# Minibinder design against bacterial molybdopterin-guanine dinucleotide biosynthesis protein B

Target sequence: MTKIKAKVPIIGFSAYSGTGKTTLLLKIIPLLKKRGFEVGVIKHAHHTFEIDQPGKDSFEIRKAGASQMLISSKTRWALMVEQEKEKQEKRLEEYIAQLDQDKLDIILVEGFKSEAIPKIELHRPSLNHPLIYEDDDSVIAVATDAPLNNKTTLPILDLNNHKAITDFIIEIINKK

Starting binder: SEDEFYEAQRALLRALELAVEAGDREAAERFLEEAAENMIRLEGKLDLLARAPLERRARKFYSEEEFDALIEEVRRRLQ

Computed backbone of the complex, before any changes:
Amino acid sequence: MTKIKAKVPIIGFSAYSGTGKTTLLLKIIPLLKKRGFEVGVIKHAHHTFEIDQPGKDSFEIRKAGASQMLISSKTRWALMVEQEKEKQEKRLEEYIAQLDQDKLDIILVEGFKSEAIPKIELHRPSLNHPLIYEDDDSVIAVATDAPLNNKTTLPILDLNNHKAITDFIIEIINKK
Amino acid sequence: SEDEFYEAQRALLRALELAVEAGDREAAERFLEEAAENMIRLEGKLDLLARAPLERRARKFYSEEEFDALIEEVRRRLQ
Repeated sequence: MTKIKAKVPIIGFSAYSGTGKTTLLLKIIPLLKKRGFEVGVIKHAHHTFEIDQPGKDSFEIRKAGASQMLISSKTRWALMVEQEKEKQEKRLEEYIAQLDQDKLDIILVEGFKSEAIPKIELHRPSLNHPLIYEDDDSVIAVATDAPLNNKTTLPILDLNNHKAITDFIIEIINKK
Repeated sequence: SEDEFYEAQRALLRALELAVEAGDREAAERFLEEAAENMIRLEGKLDLLARAPLERRARKFYSEEEFDALIEEVRRRLQ
């Protein structure tokens, strides 16, 4: 049972590596923005990552041991929080709570495969990966670049038709 | 053109947001009604203009029921 609490709709994107999750997000976010949506994004990184570079003040202050680092300018700010290496990874709901949802119309999630949020599966049959929806009831549509071998009642979207995928997302948000 | 309609709608959404932040209920209502009219007039002609960005910005002054009533009133007027 999905128990994630959010003030705005959440749509996930699930795919095997190399299918094009990030590429798709880079195409649909501008289309949502054009239609008046303010979009939040949460991305799961599988490995450690750096936002700043050695030699920059923010990096050096953080490496000196700051547990939290807030950096701001006129046009943006960022908060970096160091997490304990040996602790269990936090659930998606905890990261959703960090977003200023009063300023957003939708949250898009890349990754967090085990979370039961409504999600669009990206699939390229030529890559010979299994279909995710067969083992994940939270999949609400499949975006594919070729016909599927399996029968399904799920909506089938053209992975290369970014406008149609955007329209599908908006229809889900606007249902009344 | 299509882009001009989307740009106009985004401008109205910004104006609505600013009016709400300023507590200017009369201005917010005017901007909300105009944006709702644009949304309704363009149904079926352009890519769907989304009601969610409009509703979110109006939420401080309008409950969900009040927003729905406003949309229906605008729809009735435009027939």

All structures and binding effects here are computed estimates, which only experiments could confirm.

## Round 1: Ala52Gln and Pro53His

Both mutations fall in binder helix 3, where Pro53 rests on the target's Gly36, Phe37 and Asp105, and Ala52 grazes Phe37, Asp105, Ile173 and Asn174. The pair is predicted to render the binder less potent, so the starting design remains the reference. The variant has no reliable pose, perhaps because larger side chains crowd this close approach.

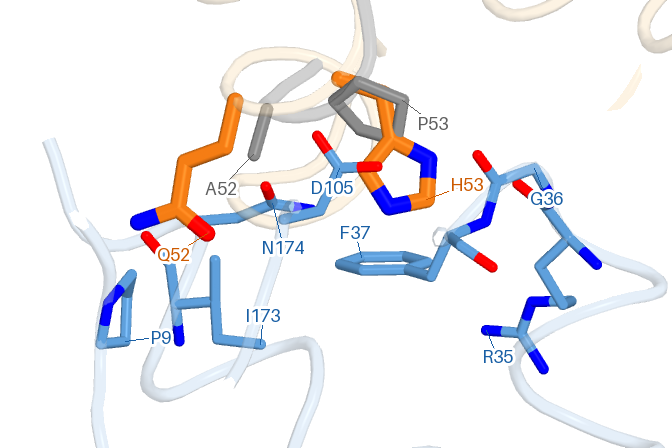
Pro53His and Ala52Gln, overlaid on the reference pose near target Gly36, Phe37 and Asp105, with old side chains gray, new ones orange and target residues blue. Dashes in these pictures mark polar contacts in a single prediction; the text follows the consensus of the predictions, so the two can differ.

## Round 2: Tyr6Asp, Arg56Ile and Arg57Asn

Binder Tyr6 lies against target Lys34 and Arg35. Both arginines form salt bridges with target Asp105, and Arg56 also hydrogen-bonds to the backbone of Asp102 and Leu104. When these mutations are modeled, the complex is destabilized, and they are dropped. Its geometry is uncertain, but removing positive charge opposite Asp105 is a plausible cause.

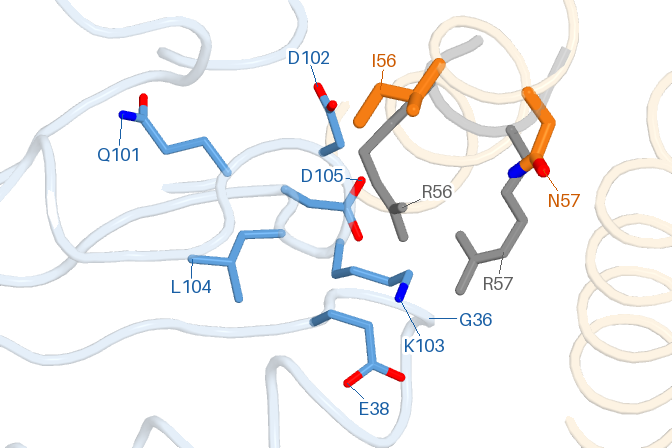
Arg56Ile and Arg57Asn, overlaid on the reference pose beside target Asp102, Leu104 and Asp105.

## Round 3: Arg10Gln and Pro53Val

Binder Arg10 touches target Lys34 and hydrogen-bonds to its backbone, while Pro53 meets the Gly36–Phe37 loop. With these mutations, the binder may well bind less avidly, according to the prediction, and the reference stands. No dependable pose emerges. Glutamine's shorter reach or valine's branched shape could be responsible.

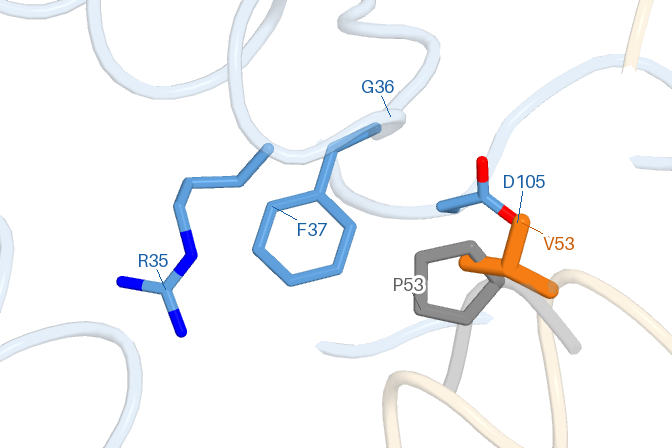
Pro53Val near target Gly36, Phe37 and Asp105.

## Round 4: Asp47Trp and Arg56Asp

Binder Asp47, in a loop, pairs with target Arg35 and Lys163, and Arg56 pairs with Asp105. The mutations render the binder less potent in the model and are discarded. The variant cannot be placed with certainty, though an aspartate at 56 would be expected to repel target Asp105.

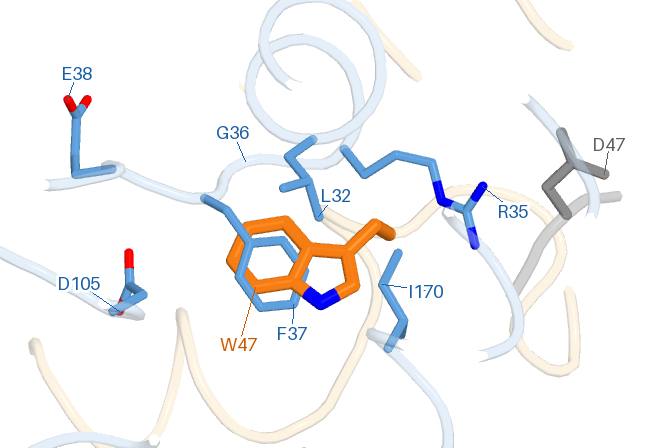
Asp47Trp, overlaid on the reference pose near target Arg35, Phe37 and Ile170.

## Round 5: Pro53Ile and Arg56Lys

These binder residues both contact target Asp105, with Pro53 also against Phe37. When the substitutions are modeled, the complex loses stability, so neither is kept. The pose is unresolved. Preserving the charge at 56 does not rescue this pair: lysine may miss arginine's backbone hydrogen bonds, or isoleucine may fit poorly.

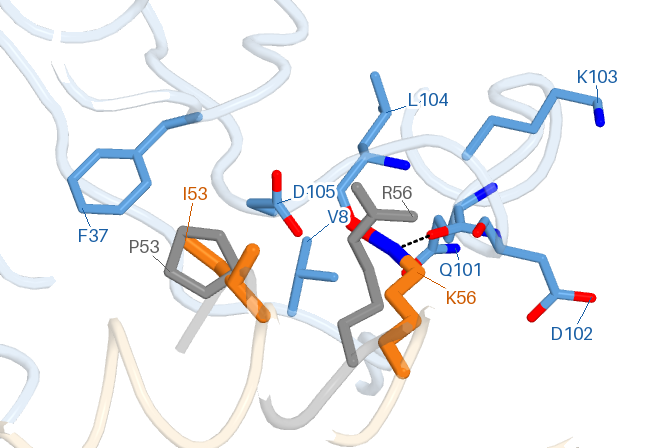
Arg56Lys and Pro53Ile near target Phe37, Asp102 and Asp105.

## Round 6: Arg10Asp and Arg56Asn

Both binder arginines donate hydrogen bonds to the target backbone, Arg10 at Lys34 and Arg56 at Asp102 and Leu104. With the replacements, the binder is expected to bind less avidly, and the reference is unchanged. No clear binding mode appears; the shorter side chains probably cannot span the same gaps.

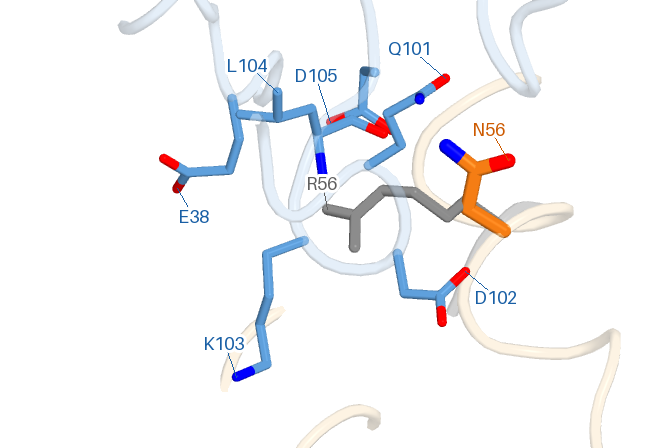
Arg56Asn, overlaid on the reference pose beside target Asp102, Lys103 and Asp105.

## Round 7: Leu48Met, Pro53Ala and Asp68Glu

Binder Leu48 touches target Ile170 and makes a backbone hydrogen bond to Arg35. Pro53 sits on Phe37, and Asp68 only brushes Lys176. The trio is predicted to lower potency and is set aside. There is no trustworthy pose, but alanine is small, so crowding at 53 is an unlikely explanation. Proline's ring shape or rigidity may matter.

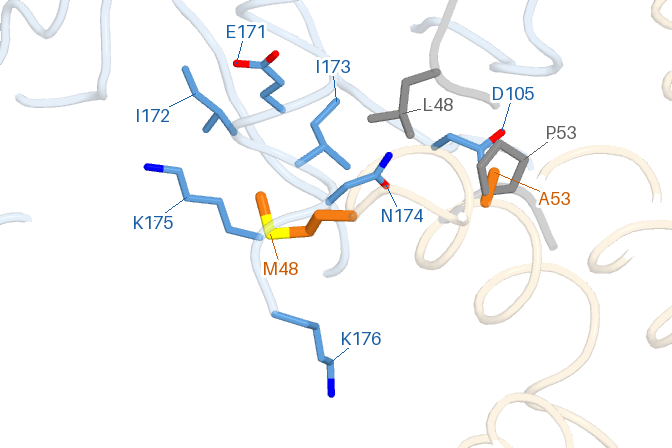
Leu48Met and Pro53Ala, overlaid on the reference pose near target Asp105, Ile173 and Asn174.

## Round 8: Leu42Val and Lys45Ser

Neither Leu42, in binder helix 2, nor Lys45, in the following loop, touches the target consistently. When the two mutations are modeled, the complex is greatly stabilized, and this variant becomes the reference.

The new residues also make no lasting contact, but the interface rearranges. Binder Glu43 takes over the salt bridge to target Arg35 from Asp47, which also stops packing on Lys163. Binder Leu48 settles against target Asp167, and binder Glu55 pairs with Lys176. The benefit seems indirect, perhaps through a repositioned loop, and cannot be assigned to either mutation alone.

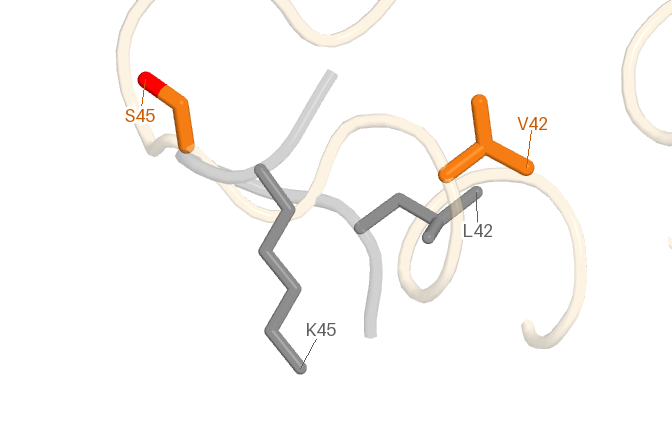
Leu42Val and Lys45Ser, with no target residue close enough to be drawn.

## Round 9: Ala50Pro and Leu70Val

Binder Ala50, in the loop before helix 3, contacts target Phe37, whereas Leu70 in helix 4 has no regular target partner. With both mutations, the binder may well bind more avidly, as modeled, and they join the reference.

Pro50 touches target Arg35 as well as Phe37, while Val70 stays off the interface. Binder Leu48 gains target Glu171, and binder Ala52 gains Asp105. Against this, the Arg10–Lys34 and Leu48–Arg35 hydrogen bonds and the Glu55–Lys176 salt bridge disappear, and binder Glu43 nears the like-charged target Asp167. Proline may stiffen the loop and add nonpolar packing, although Val70 could contribute too.

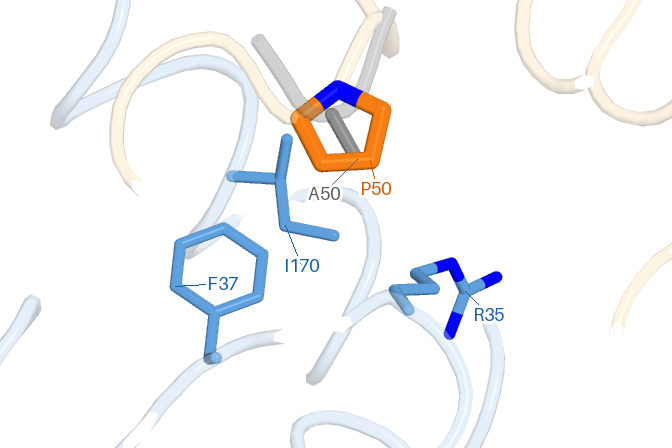
Ala50Pro beside target Arg35, Phe37 and Ile170.

## Round 10: Pro50Tyr and Pro53Tyr

Together, these binder prolines cover target Arg35, Gly36, Phe37 and Asp105. The tyrosines render the binder far less potent in the prediction and are rejected. No convincing pose remains, possibly because aromatic side chains cannot reproduce the compact fit of the proline rings.

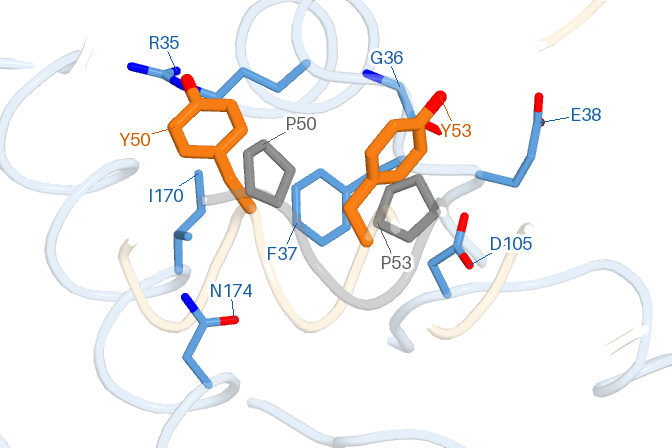
Pro53Tyr and Pro50Tyr, overlaid on the reference pose near target Arg35, Gly36 and Phe37.

## Round 11: Pro50Ala and Pro53Lys

The same binder prolines, both against target Phe37, now become alanine and lysine. When this is modeled, the complex is strongly destabilized, so the reference holds. The pose is undetermined. Earlier references accommodate Ala50, which casts more suspicion on Lys53 without isolating it.

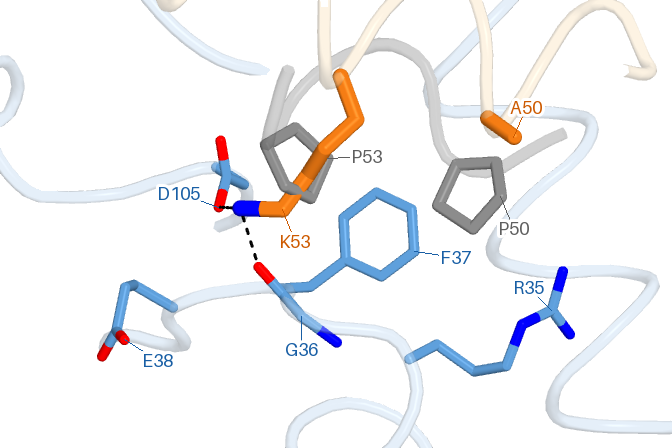
Pro53Lys and Pro50Ala near target Gly36, Phe37 and Asp105.

## Round 12: Glu43Trp and Arg56Trp

Binder Glu43 forms a salt bridge with target Arg35. Arg56 forms one with Asp105 and lies along Glu38 and Lys103. With the tryptophans, the binder is predicted to bind much less avidly, and they are not retained. The model finds no firm placement, plausibly because bulky neutral rings cannot replace these charge pairs.

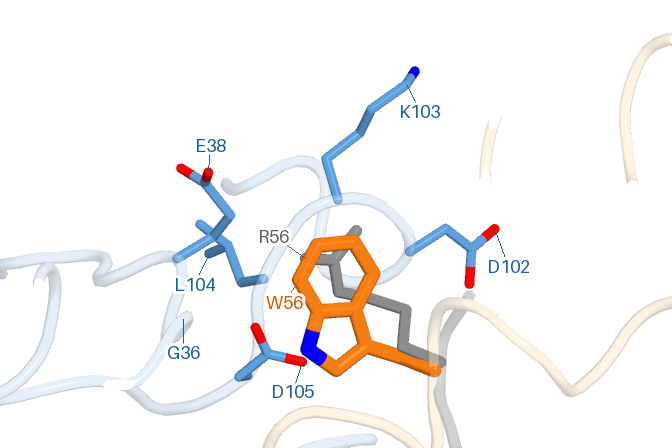
Arg56Trp, overlaid on the reference pose beside target Glu38, Lys103 and Asp105.

## Round 13: Pro53Lys and Arg59Glu

Binder Pro53 contacts target Gly36, Phe37 and Asp105, while Arg59 engages Asp102 through a salt bridge and a hydrogen bond to its backbone. The mutations leave the binder far less potent by computation, and the reference stays. Without a credible pose, both are suspects: Lys53 removes the proline ring, and Glu59 would face a like charge.

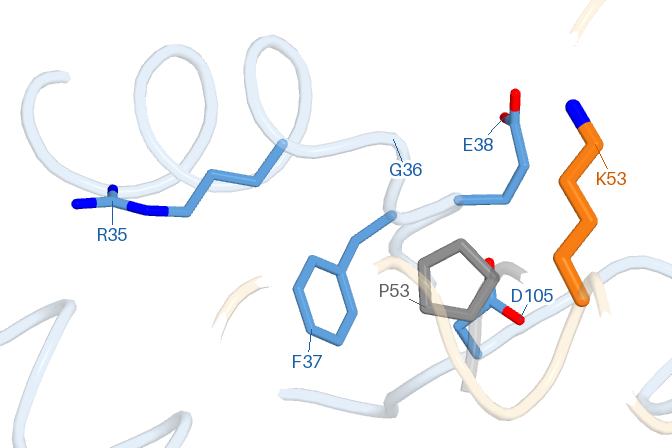
Pro53Lys, overlaid on the reference pose near target Gly36, Phe37 and Asp105.

## Round 14: Leu13Asn and Asp47Glu

Leu13, in binder helix 1, touches target Gly36, and binder Asp47 now makes a backbone hydrogen bond to Asn174. When the pair is modeled, the complex is destabilized, so it is not carried forward.

Glu47 keeps that bond and reaches target Glu171, while Asn13 loses Gly36. Binder Arg10 regains its bond to target Lys34, and Glu43 moves away from Asp167, but Ala52 leaves Asp105. The cost may come from bringing two glutamates together or from putting a polar residue in place of a helix leucine.

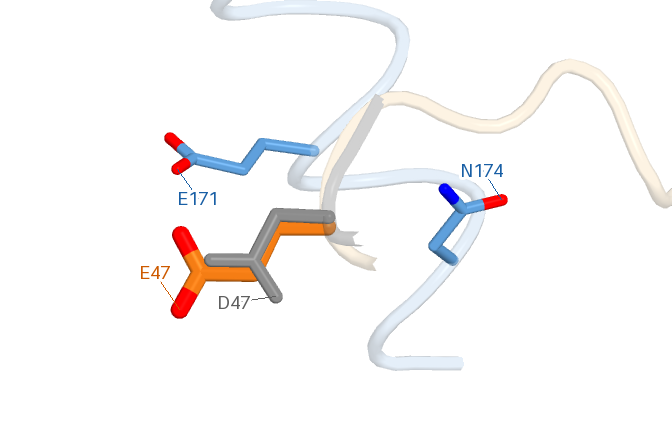
Asp47Glu beside target Glu171 and Asn174.

## Round 15: Leu46Ile, Phe61Leu and Glu73Arg

Binder Leu46 only skims target Asn174, and Phe61 and Glu73 have no persistent target contacts. With these mutations, the binder is expected to bind more avidly, making this the new reference.

The replacements are just as peripheral. However, binder Glu43 adds a salt bridge to target Lys163, while Leu13 leaves Gly36. The added charge pair may help, but the contacts do not reveal which mutation is responsible.

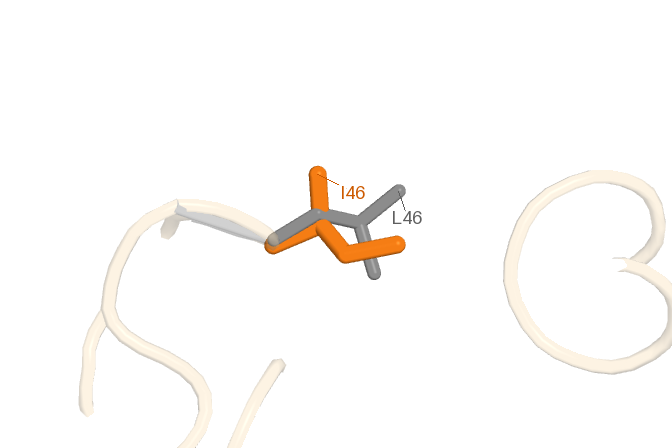
Leu46Ile, with no target residue near enough to be drawn.

## The resulting design

The round 15 variant is the best overall, with a confidently modeled interface and predicted binding far better than at the start. It carries Leu42Val, Lys45Ser, Leu46Ile, Ala50Pro, Phe61Leu, Leu70Val and Glu73Arg.

Final binder: SEDEFYEAQRALLRALELAVEAGDREAAERFLEEAAENMIRVEGSIDLLPRAPLERRARKLYSEEEFDAVIERVRRRLQ

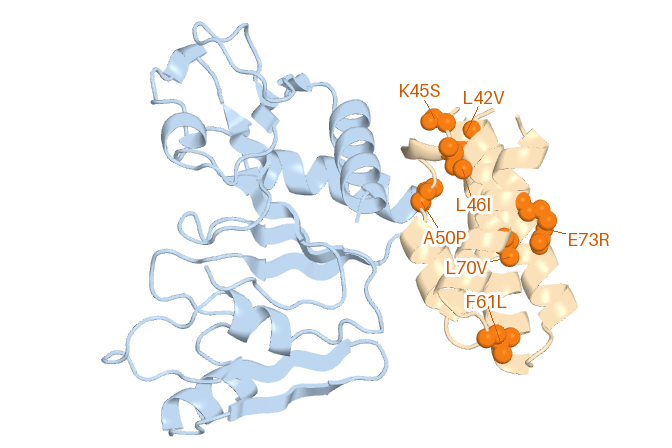
The final complex, with the target pale blue, the binder pale orange and side chains that differ from the start as orange spheres.

## What this target wants from a binder

The predictions favor compact, rigid prolines at binder positions 50 and 53 against the target's Arg35–Phe37 stretch. They also favor complementary charge: Glu43 facing target Arg35 and Lys163, Arg56 facing Asp105, and Arg59 reaching Asp102. Binder Tyr6, Met39 and Leu48 add packing on target Lys34, Arg35 and the Asp167–Glu171 helix, respectively, while the binder backbone at 47 and 49 hydrogen-bonds to Asn174.

Every variant that replaces Pro53 or Arg56 fares worse, though always alongside other mutations. The predictions therefore argue for keeping both, and against acidic side chains facing target Asp102, Asp105 or Glu171, or bulky aromatics at binder positions 43, 50, 53 and 56. Apart from Pro50, the retained mutations have little or no target contact, suggesting that the residues supporting the binding loop and helices are worth varying.